The starting design was a 94-residue helical minibinder set against a bacterial UPF0175 family protein. All structures and binding outcomes here were predicted by computation, not measured.

Target: MQITMDIPEYFGLDKTKPEIVSTLKLYAALALFQAGKLSAGAATELAGVDRYTFMAECKKHDIPTINYTPEDLEAELADFRLAC

Starting binder: SRQKDEIVDALDNLADEIFAAADRTGSDAIQKLGQLAARLGHLFYFKGISPAEFMRLLGLLMEKMKEGIEDPVIRRFYEKAEEIYEMAQELHNQ

A model of the two together, with the target as the first chain:
């Protein structure tokens, strides 16, 4: 899907248009992934990078899911109730 | 492996379907279900848990889906999780 948007001039002062697009897509992907709105696969696709690059960006931005363990998942499942 | 990538992609697709349902219904529980599914995919791809451990954790997730199985939407998620479980079982048996 293609979209058109207006960007304030101050945002692009030292960036090319491709750099602006790449930055916006990456930060949107990181924010949506952190909010639990996209899977890693969908977020990687939006960002336009491979999974390893996306993981590195997540680590760089301290997104908590990067430190998630199998024990964390099992504990969350034990506490989770779908029908309440 | 190609089978592992297929399993991860299938689980991520399922998680994104669950997120879409959470958005339509405004349900925090459905949103959390999607997050747990996506976290399992992350563990399998990046943390390298074994197919056996993946199956065990997916089985726990599926048990939670059964709590809402009367809802046709949740039943569809459960059915997709069963397909993913079978894919993982095939990988485990290699």
């Amino acid at each position: 899907m293609q979209i058109t948007m207006d960007i304030p001039e101050y945002f692009g002062l030292d960036k090319t248009k491709p750099e602006i697009v790449s930055t916006l897509k990456l930060y949107a992907a990181l924010a949506l992934f952190q909010a639990g709105k996209l899977s890693a696969g969908a977020a990687t696709e939006l960002a336009g990078v491979d999974r390893y690059t996306f993981m590195a960006e997540c680590k760089k931005h301290d997104i908590p899911t990067i430190n998630y363990t199998p024990e964390d998942l099992e504990a969350e499942l034990a506490d989770f109730r779908l029908a309440c | 492996s190609r089978q592992k990538d297929e399993i991860v992609d299938a689980l991520d697709n399922l998680a994104d379907e669950i997120f879409a349902a959470a958005d339509r219904t405004g349900s925090d529980a459905i949103q959390k279900l999607g997050q747990l599914a996506a976290r399992l995919g992350h563990l399998f791809y990046f943390k390298g848990i074994s197919p056996a451990e993946f199956m065990r954790l997916l089985g726990l997730l599926m048990e939670k889906m059964k709590e809402g199985i009367e809802d046709p939407v949740i039943r569809r998620f459960y059915e997709k999780a069963e397909e993913i479980y079978e894919m993982a079982q095939e990988l485990h048996n290699q």

The binder's first helix lay along the target's G36–S39 loop, its aspartates pairing with target K37 and R51. Helix 2 ran through the middle of the interface, from target F80 at one end to Y52 and M55 at the other. Helix 3 followed the target helix bearing L73, E74 and L77 out to the tail, where helix 4 touched target L82. Each mutant was made from the best design so far, called the parent.

## Mutant 1

V8W enlarged a valine that grazed target R51. L43Q replaced a leucine nestled against target Y68, T69, P70 and L73, and K64I a lysine hydrogen-bonded to the backbone of target L77 and F80.

The mutant was predicted to perform worse than the parent. It had no reliable docked position, so its contacts could not be read. Isoleucine cannot make lysine's side-chain hydrogen bonds, which may have contributed.

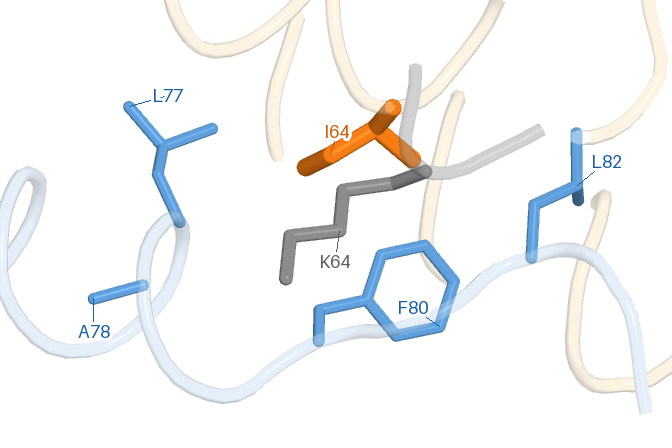
K64I beside target L77, A78, F80 and L82, with the old side chain gray, the new orange and target residues blue. The close-ups each come from a single predicted structure, whose polar contacts are dashed; the text follows the consensus of the predictions, so the two can differ.

## Mutant 2

D9R reversed a charge paired with target R51, Q35N shortened a side chain skimming target A35 and G36, and L43N put an amide in the leucine's seat against target Y68–P70 and L73.

Predicted binding came out about the same, and the parent stayed. Binder R9 and N35 made no steady contact, and N43 kept only target P70. New packing elsewhere, including binder I49 against that proline, may have compensated.

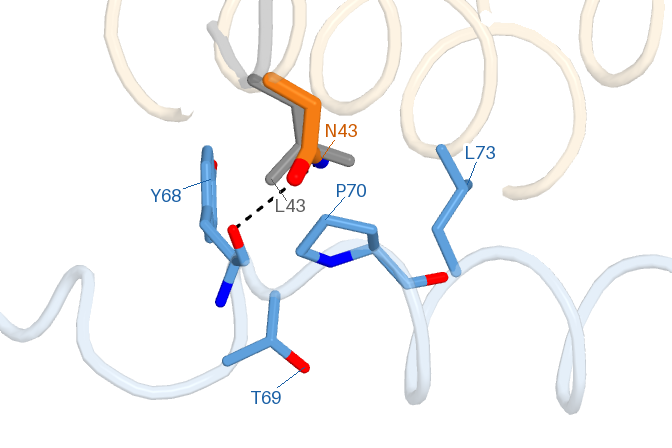
L43N with target Y68, T69, P70 and L73.

## Mutant 3

L33M and Y45E sat toward opposite ends of helix 2, where the leucine touched target F80 and the tyrosine target R51.

Set against the parent, the mutant was computed to be equivalent, and was not kept. Methionine still met target F80, and glutamate added a salt bridge to target R51. With two binder aspartates already on that arginine, a third acid perhaps had little to offer.

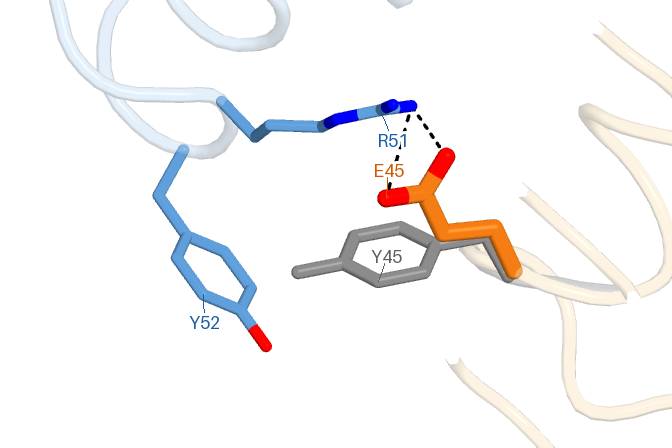
Y45E near target R51 and Y52.

## Mutant 4

F19R put a charge where a helix 1 ring had covered target G36, K37 and L38, while L57I reshaped a helix 3 contact with target L73.

The mutant was predicted to associate less readily than the parent, and no convincing complex emerged. Arginine beside target K37 could be repulsive, though the isoleucine may share the blame.

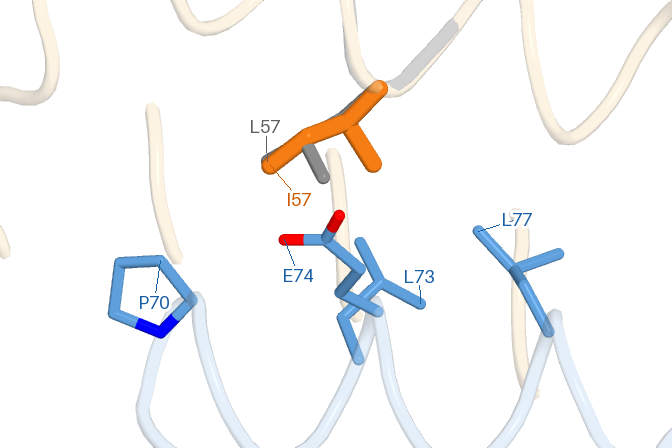
L57I, overlaid on the parent's pose, with target P70, L73, E74 and L77.

## Mutant 5

D16F replaced an aspartate hydrogen-bonded to target S39, F19S removed the ring on target G36–L38, and M65F altered a residue just brushing target L82.

Judged against the parent, these swaps diminished predicted binding. The binder could not be placed with confidence, plausibly because two neighboring holds on one loop went at once.

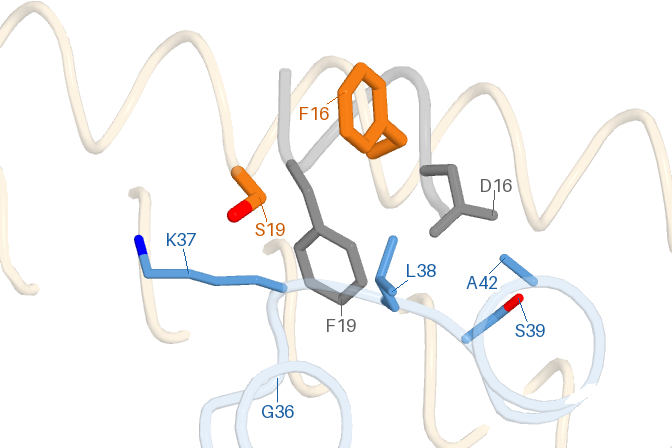
F19S and D16F along target G36–S39 and A42.

## Mutant 6

A29D added an acid near the start of helix 2, where alanine touched target L82. Y45F took the hydroxyl off the ring lying on target R51.

With both made, the binder was expected to grip more tightly, and it became the parent. Aspartate hydrogen-bonded to the backbone of target A83, and phenylalanine met target Y52 as well as R51. Either a secured tail or a better-seated ring could explain the gain.

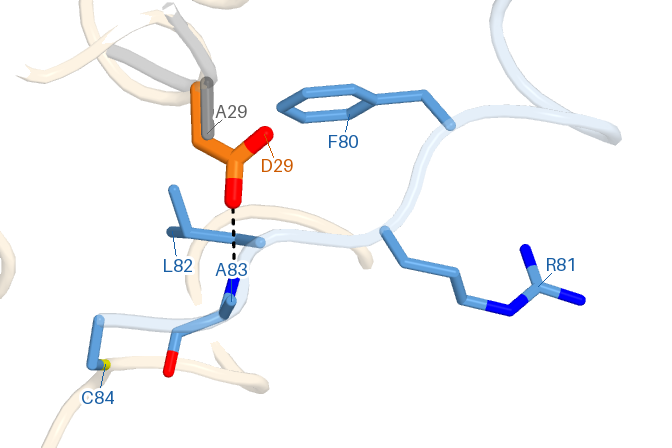
A29D beside target F80–C84.

## Mutant 7

K32R and R39K exchanged the bases paired with target E76, which also lay on target F80 and Y68, respectively. Q35K and G68A changed residues in glancing contact, the first with target A35 and G36, the second with target L82 and C84.

In the prediction, this performed far worse than the parent. Binder K39 kept its salt bridge but R32 did not, and binder D23 lost its pairing with target K37. Repulsion between the new K35 and that target lysine is one possible cause.

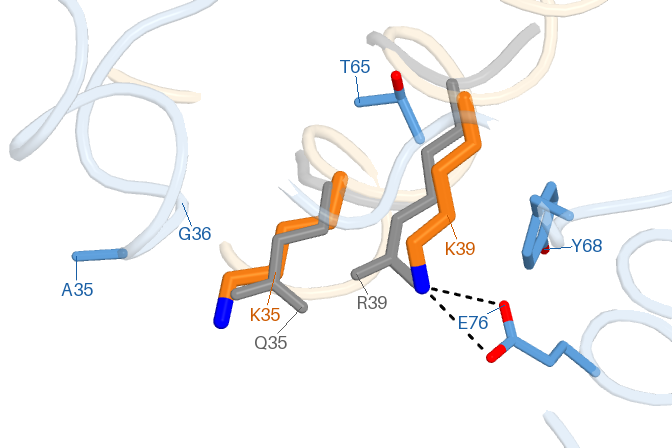
R39K and Q35K with target A35, G36, T65, Y68 and E76.

## Mutant 8

On helix 2, L43T shrank the leucine against target Y68–P70 and L73, and F46W enlarged the ring on target R51, Y52 and M55. On helix 3, E53I changed an acid near target P70, and K64F the lysine bonded to target L77 and F80.

Modelled binding turned out far worse. Tryptophan and isoleucine gained packing, but threonine scarcely reached target Y68, and phenylalanine lay on target F80 and R81 without the backbone hydrogen bonds. Added bulk apparently could not replace what was lost.

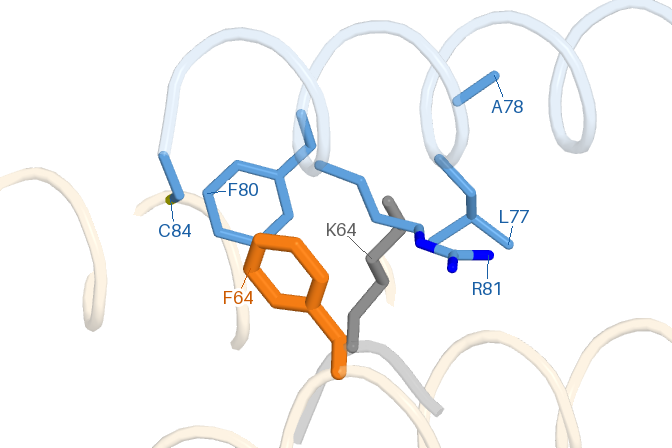
K64F among target L77, A78, F80, R81 and C84.

## Mutant 9

F19L trimmed the ring on target G36–L38, and R39K changed the base on target Y68 and E76. F46Y added a hydroxyl by target R51, Y52 and M55, and L60K replaced a leucine against target E74.

Versus the parent, predicted binding was stronger, and all four swaps were carried forward. Binder L19 held target L38, K39 preserved arginine's contacts, and Y46 settled on target M55 and I66. Binder K60 gained a salt bridge with target E74, an attractive explanation, although it was never tested alone.

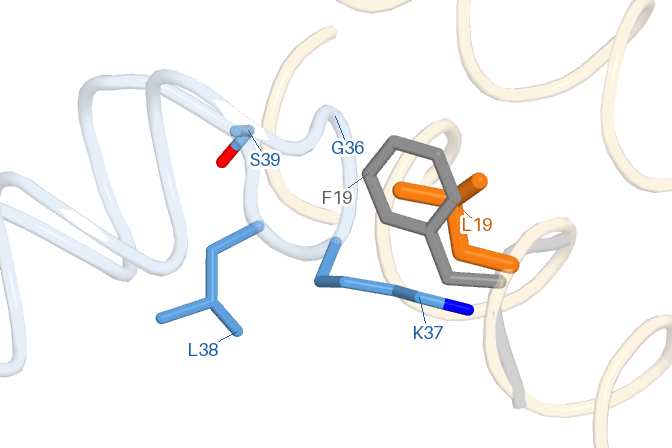
F19L against target G36–S39.

## Mutant 10

E63D and E90D shortened glutamates on helices 3 and 4, neither in steady contact with the target.

The mutant was predicted to associate as readily as the parent, which was retained. The aspartates also stayed clear, and with charge conserved the target probably saw little difference.

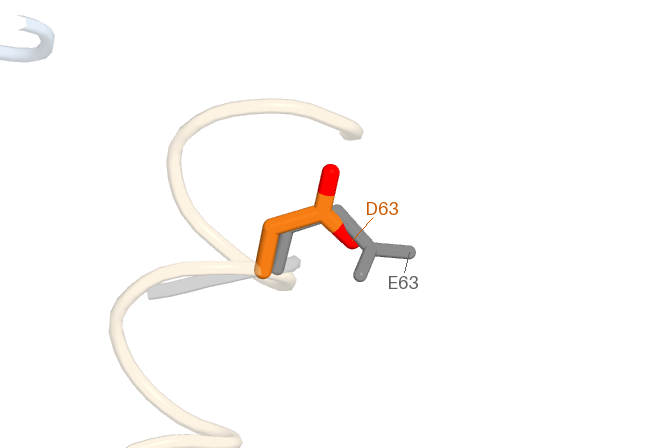
E63D, with no target residue near enough to draw.

## Mutant 11

D12E lengthened an acid that fitted against target S39 and G41, bonded to the G41 backbone and paired with target R51. L19M changed the leucine on target L38.

Relative to the parent, the pair greatly diminished computed binding. Yet glutamate kept both polar interactions, losing only its packing on target G41, and methionine added target K37. The site may need aspartate's shorter reach, but the contacts do not explain so large a drop.

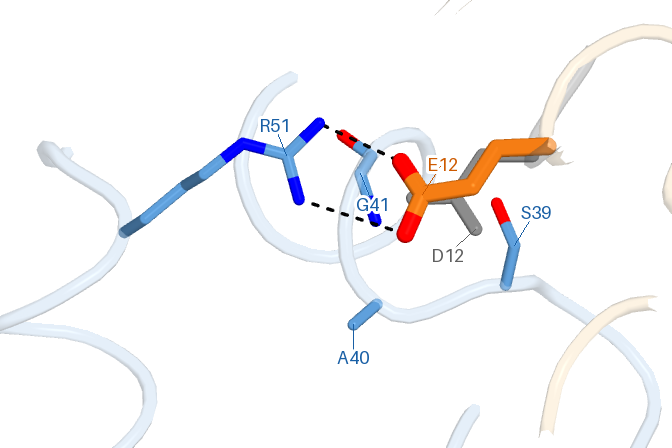
D12E with target S39, A40, G41 and R51.

## Mutant 12

H42A cut back a helix 2 histidine that touched target T65 and I66 and bonded to the T65 backbone. G41A and E83K changed positions with no steady target contact.

This binder was predicted to hold on more tightly, and became the parent. Binder A42 kept target I66, while A41 and K83 stayed off the interface. Binder K39 gained a backbone hydrogen bond with target Y68 and packing on target L73. The alanines may have steadied the helix and let it seat closer.

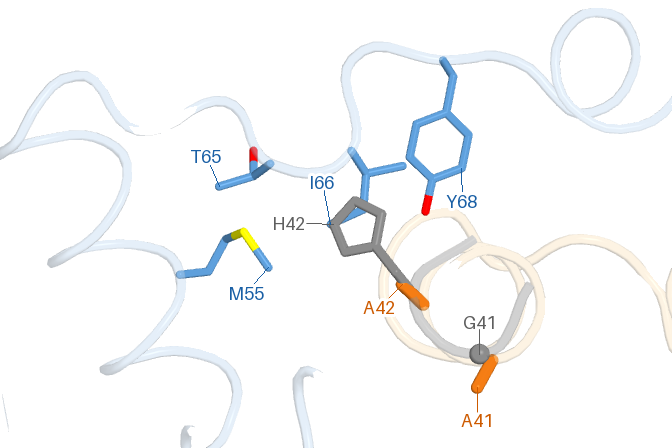
H42A and G41A near target M55, T65, I66 and Y68.

## Mutant 13

V8D changed the valine skirting target R51, and D29W the aspartate bonded to target A83. K32R and K39F replaced both lysines paired with target E76, the former also touching target F80, the latter target Y68 and L73.

Predicted performance was far worse than the parent's, with no dependable binding mode. Losing polar contacts at both target E76 and the tail may have loosened helix 2.

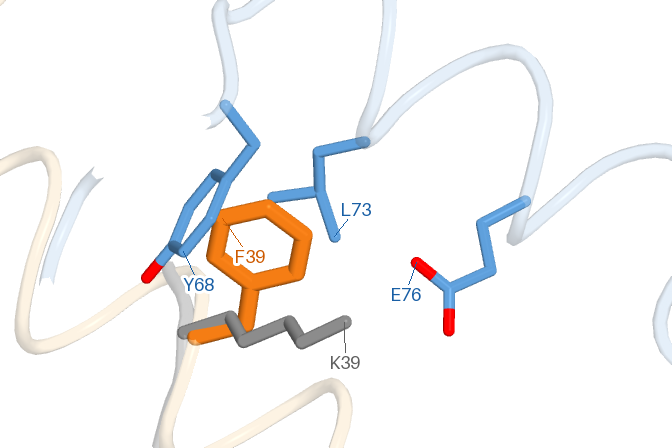
K39F, overlaid on the parent's pose, with target Y68, L73 and E76.

## Mutant 14

D12N neutralized the acid at target G41 and R51, and L19Y enlarged the contact with target K37 and L38. K32R altered the lysine on target E76 and F80, and L61K the leucine on target L77.

This one bound far worse in the prediction and found no trustworthy pose. Asparagine cannot form a salt bridge, and a charge suits target L77 poorly, so several causes are plausible.

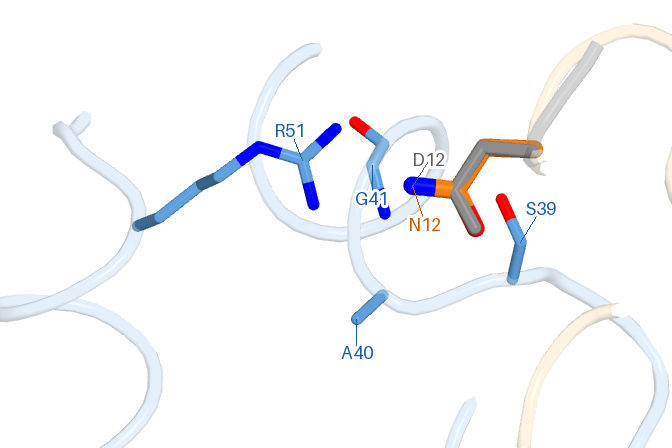
D12N, overlaid on the parent's pose, with target S39–G41 and R51.

## Mutant 15

D9W and R56Y replaced the salt-bridge partners of target R51 and E74. D29Y changed the aspartate bonded to target A83, and K47A shortened a lysine on target I66.

Beside the parent, computed binding was far weaker. Binder Y29 spread over target F80–L82 and Y56 hydrogen-bonded to target E74, but W9 found no steady partner and A47 hardly reached target I66. Aromatic packing seemingly did not repay the lost charge pairs and helix 2 contacts.

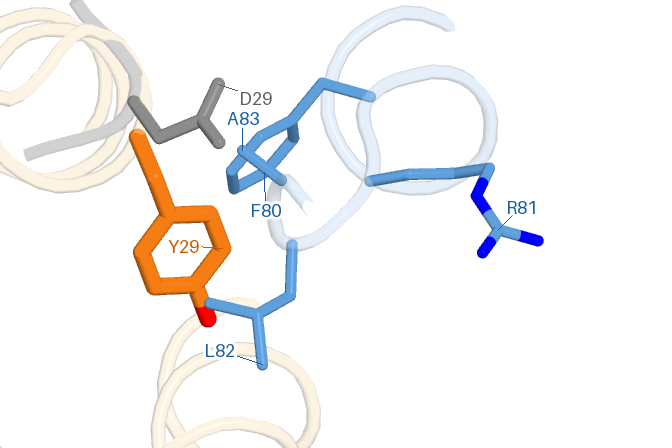
D29Y beside target F80–A83.

## Mutant 16

D12L put a hydrocarbon in the acid's niche at target S39, G41 and R51. K32N shortened and neutralized the lysine on target E76 and F80.

The mutant was expected to associate far less readily than the parent, and its placement was uncertain. Giving up salt bridges at two separate parts of the interface was the likely trouble.

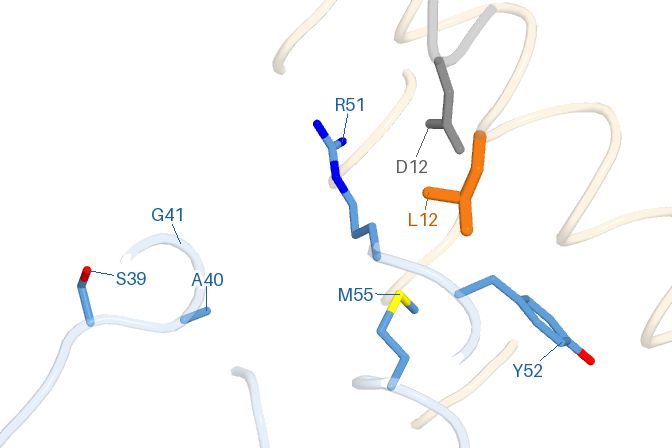
D12L with target S39–G41, R51, Y52 and M55.

## Mutant 17

L36Q replaced a helix 2 leucine lying on target E76, L77 and F80. E67L removed a helix 3 glutamate bonded to the backbone of target L82.

Judged against the parent, predicted binding was essentially unchanged, and neither swap was kept. Glutamine lay on target L73 and L77, and leucine on target F80. That packing may have offset the losses, including the salt bridge from binder K32 to target E76.

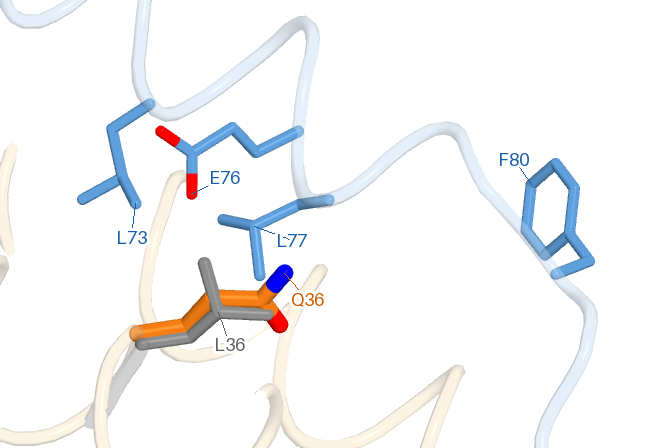
L36Q among target L73, E76, L77 and F80.

## The resulting design

The best design was mutant 12, predicted to bind far better than the start. It carried A29D and Y45F, then F19L, R39K, F46Y and L60K, and finally G41A, H42A and E83K.

Final binder: SRQKDEIVDALDNLADEILAAADRTGSDDIQKLGQLAAKLAALFFYKGISPAEFMRLLGKLMEKMKEGIEDPVIRRFYEKAEKIYEMAQELHNQ

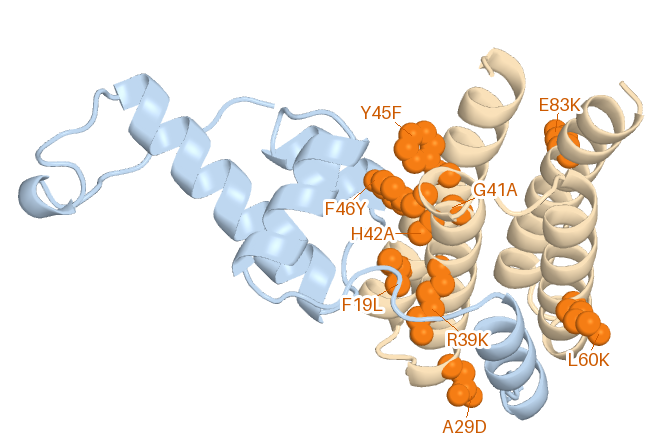
The final complex, with the target pale blue, the binder pale orange and side chains that differ from the start as orange spheres.

The predictions favored a binder that matched the target's charges around a nonpolar center. On helix 1, that meant aspartates at 12, 16 and 23 facing target R51, S39 and K37, with leucine at 19 covering the loop. On helices 2 and 3, it meant bases at 32, 39, 56 and 60 facing target E76 and E74. Binder leucines 40, 43 and 61 covered target L73 and L77, aromatics at 45 and 46 met target Y52, and alanines suited 41 and 42. Binder D29 and K64 held the backbone of the target's tail.

The predictions argued against replacing binder D12, K32 or K64, or trading polar contacts for bulky rings. Every mutant changed at those three positions fared worse, though always alongside other swaps, and the K32 salt bridge itself could be lost without a net cost. Binder positions 33, 36 and 67 looked more forgiving.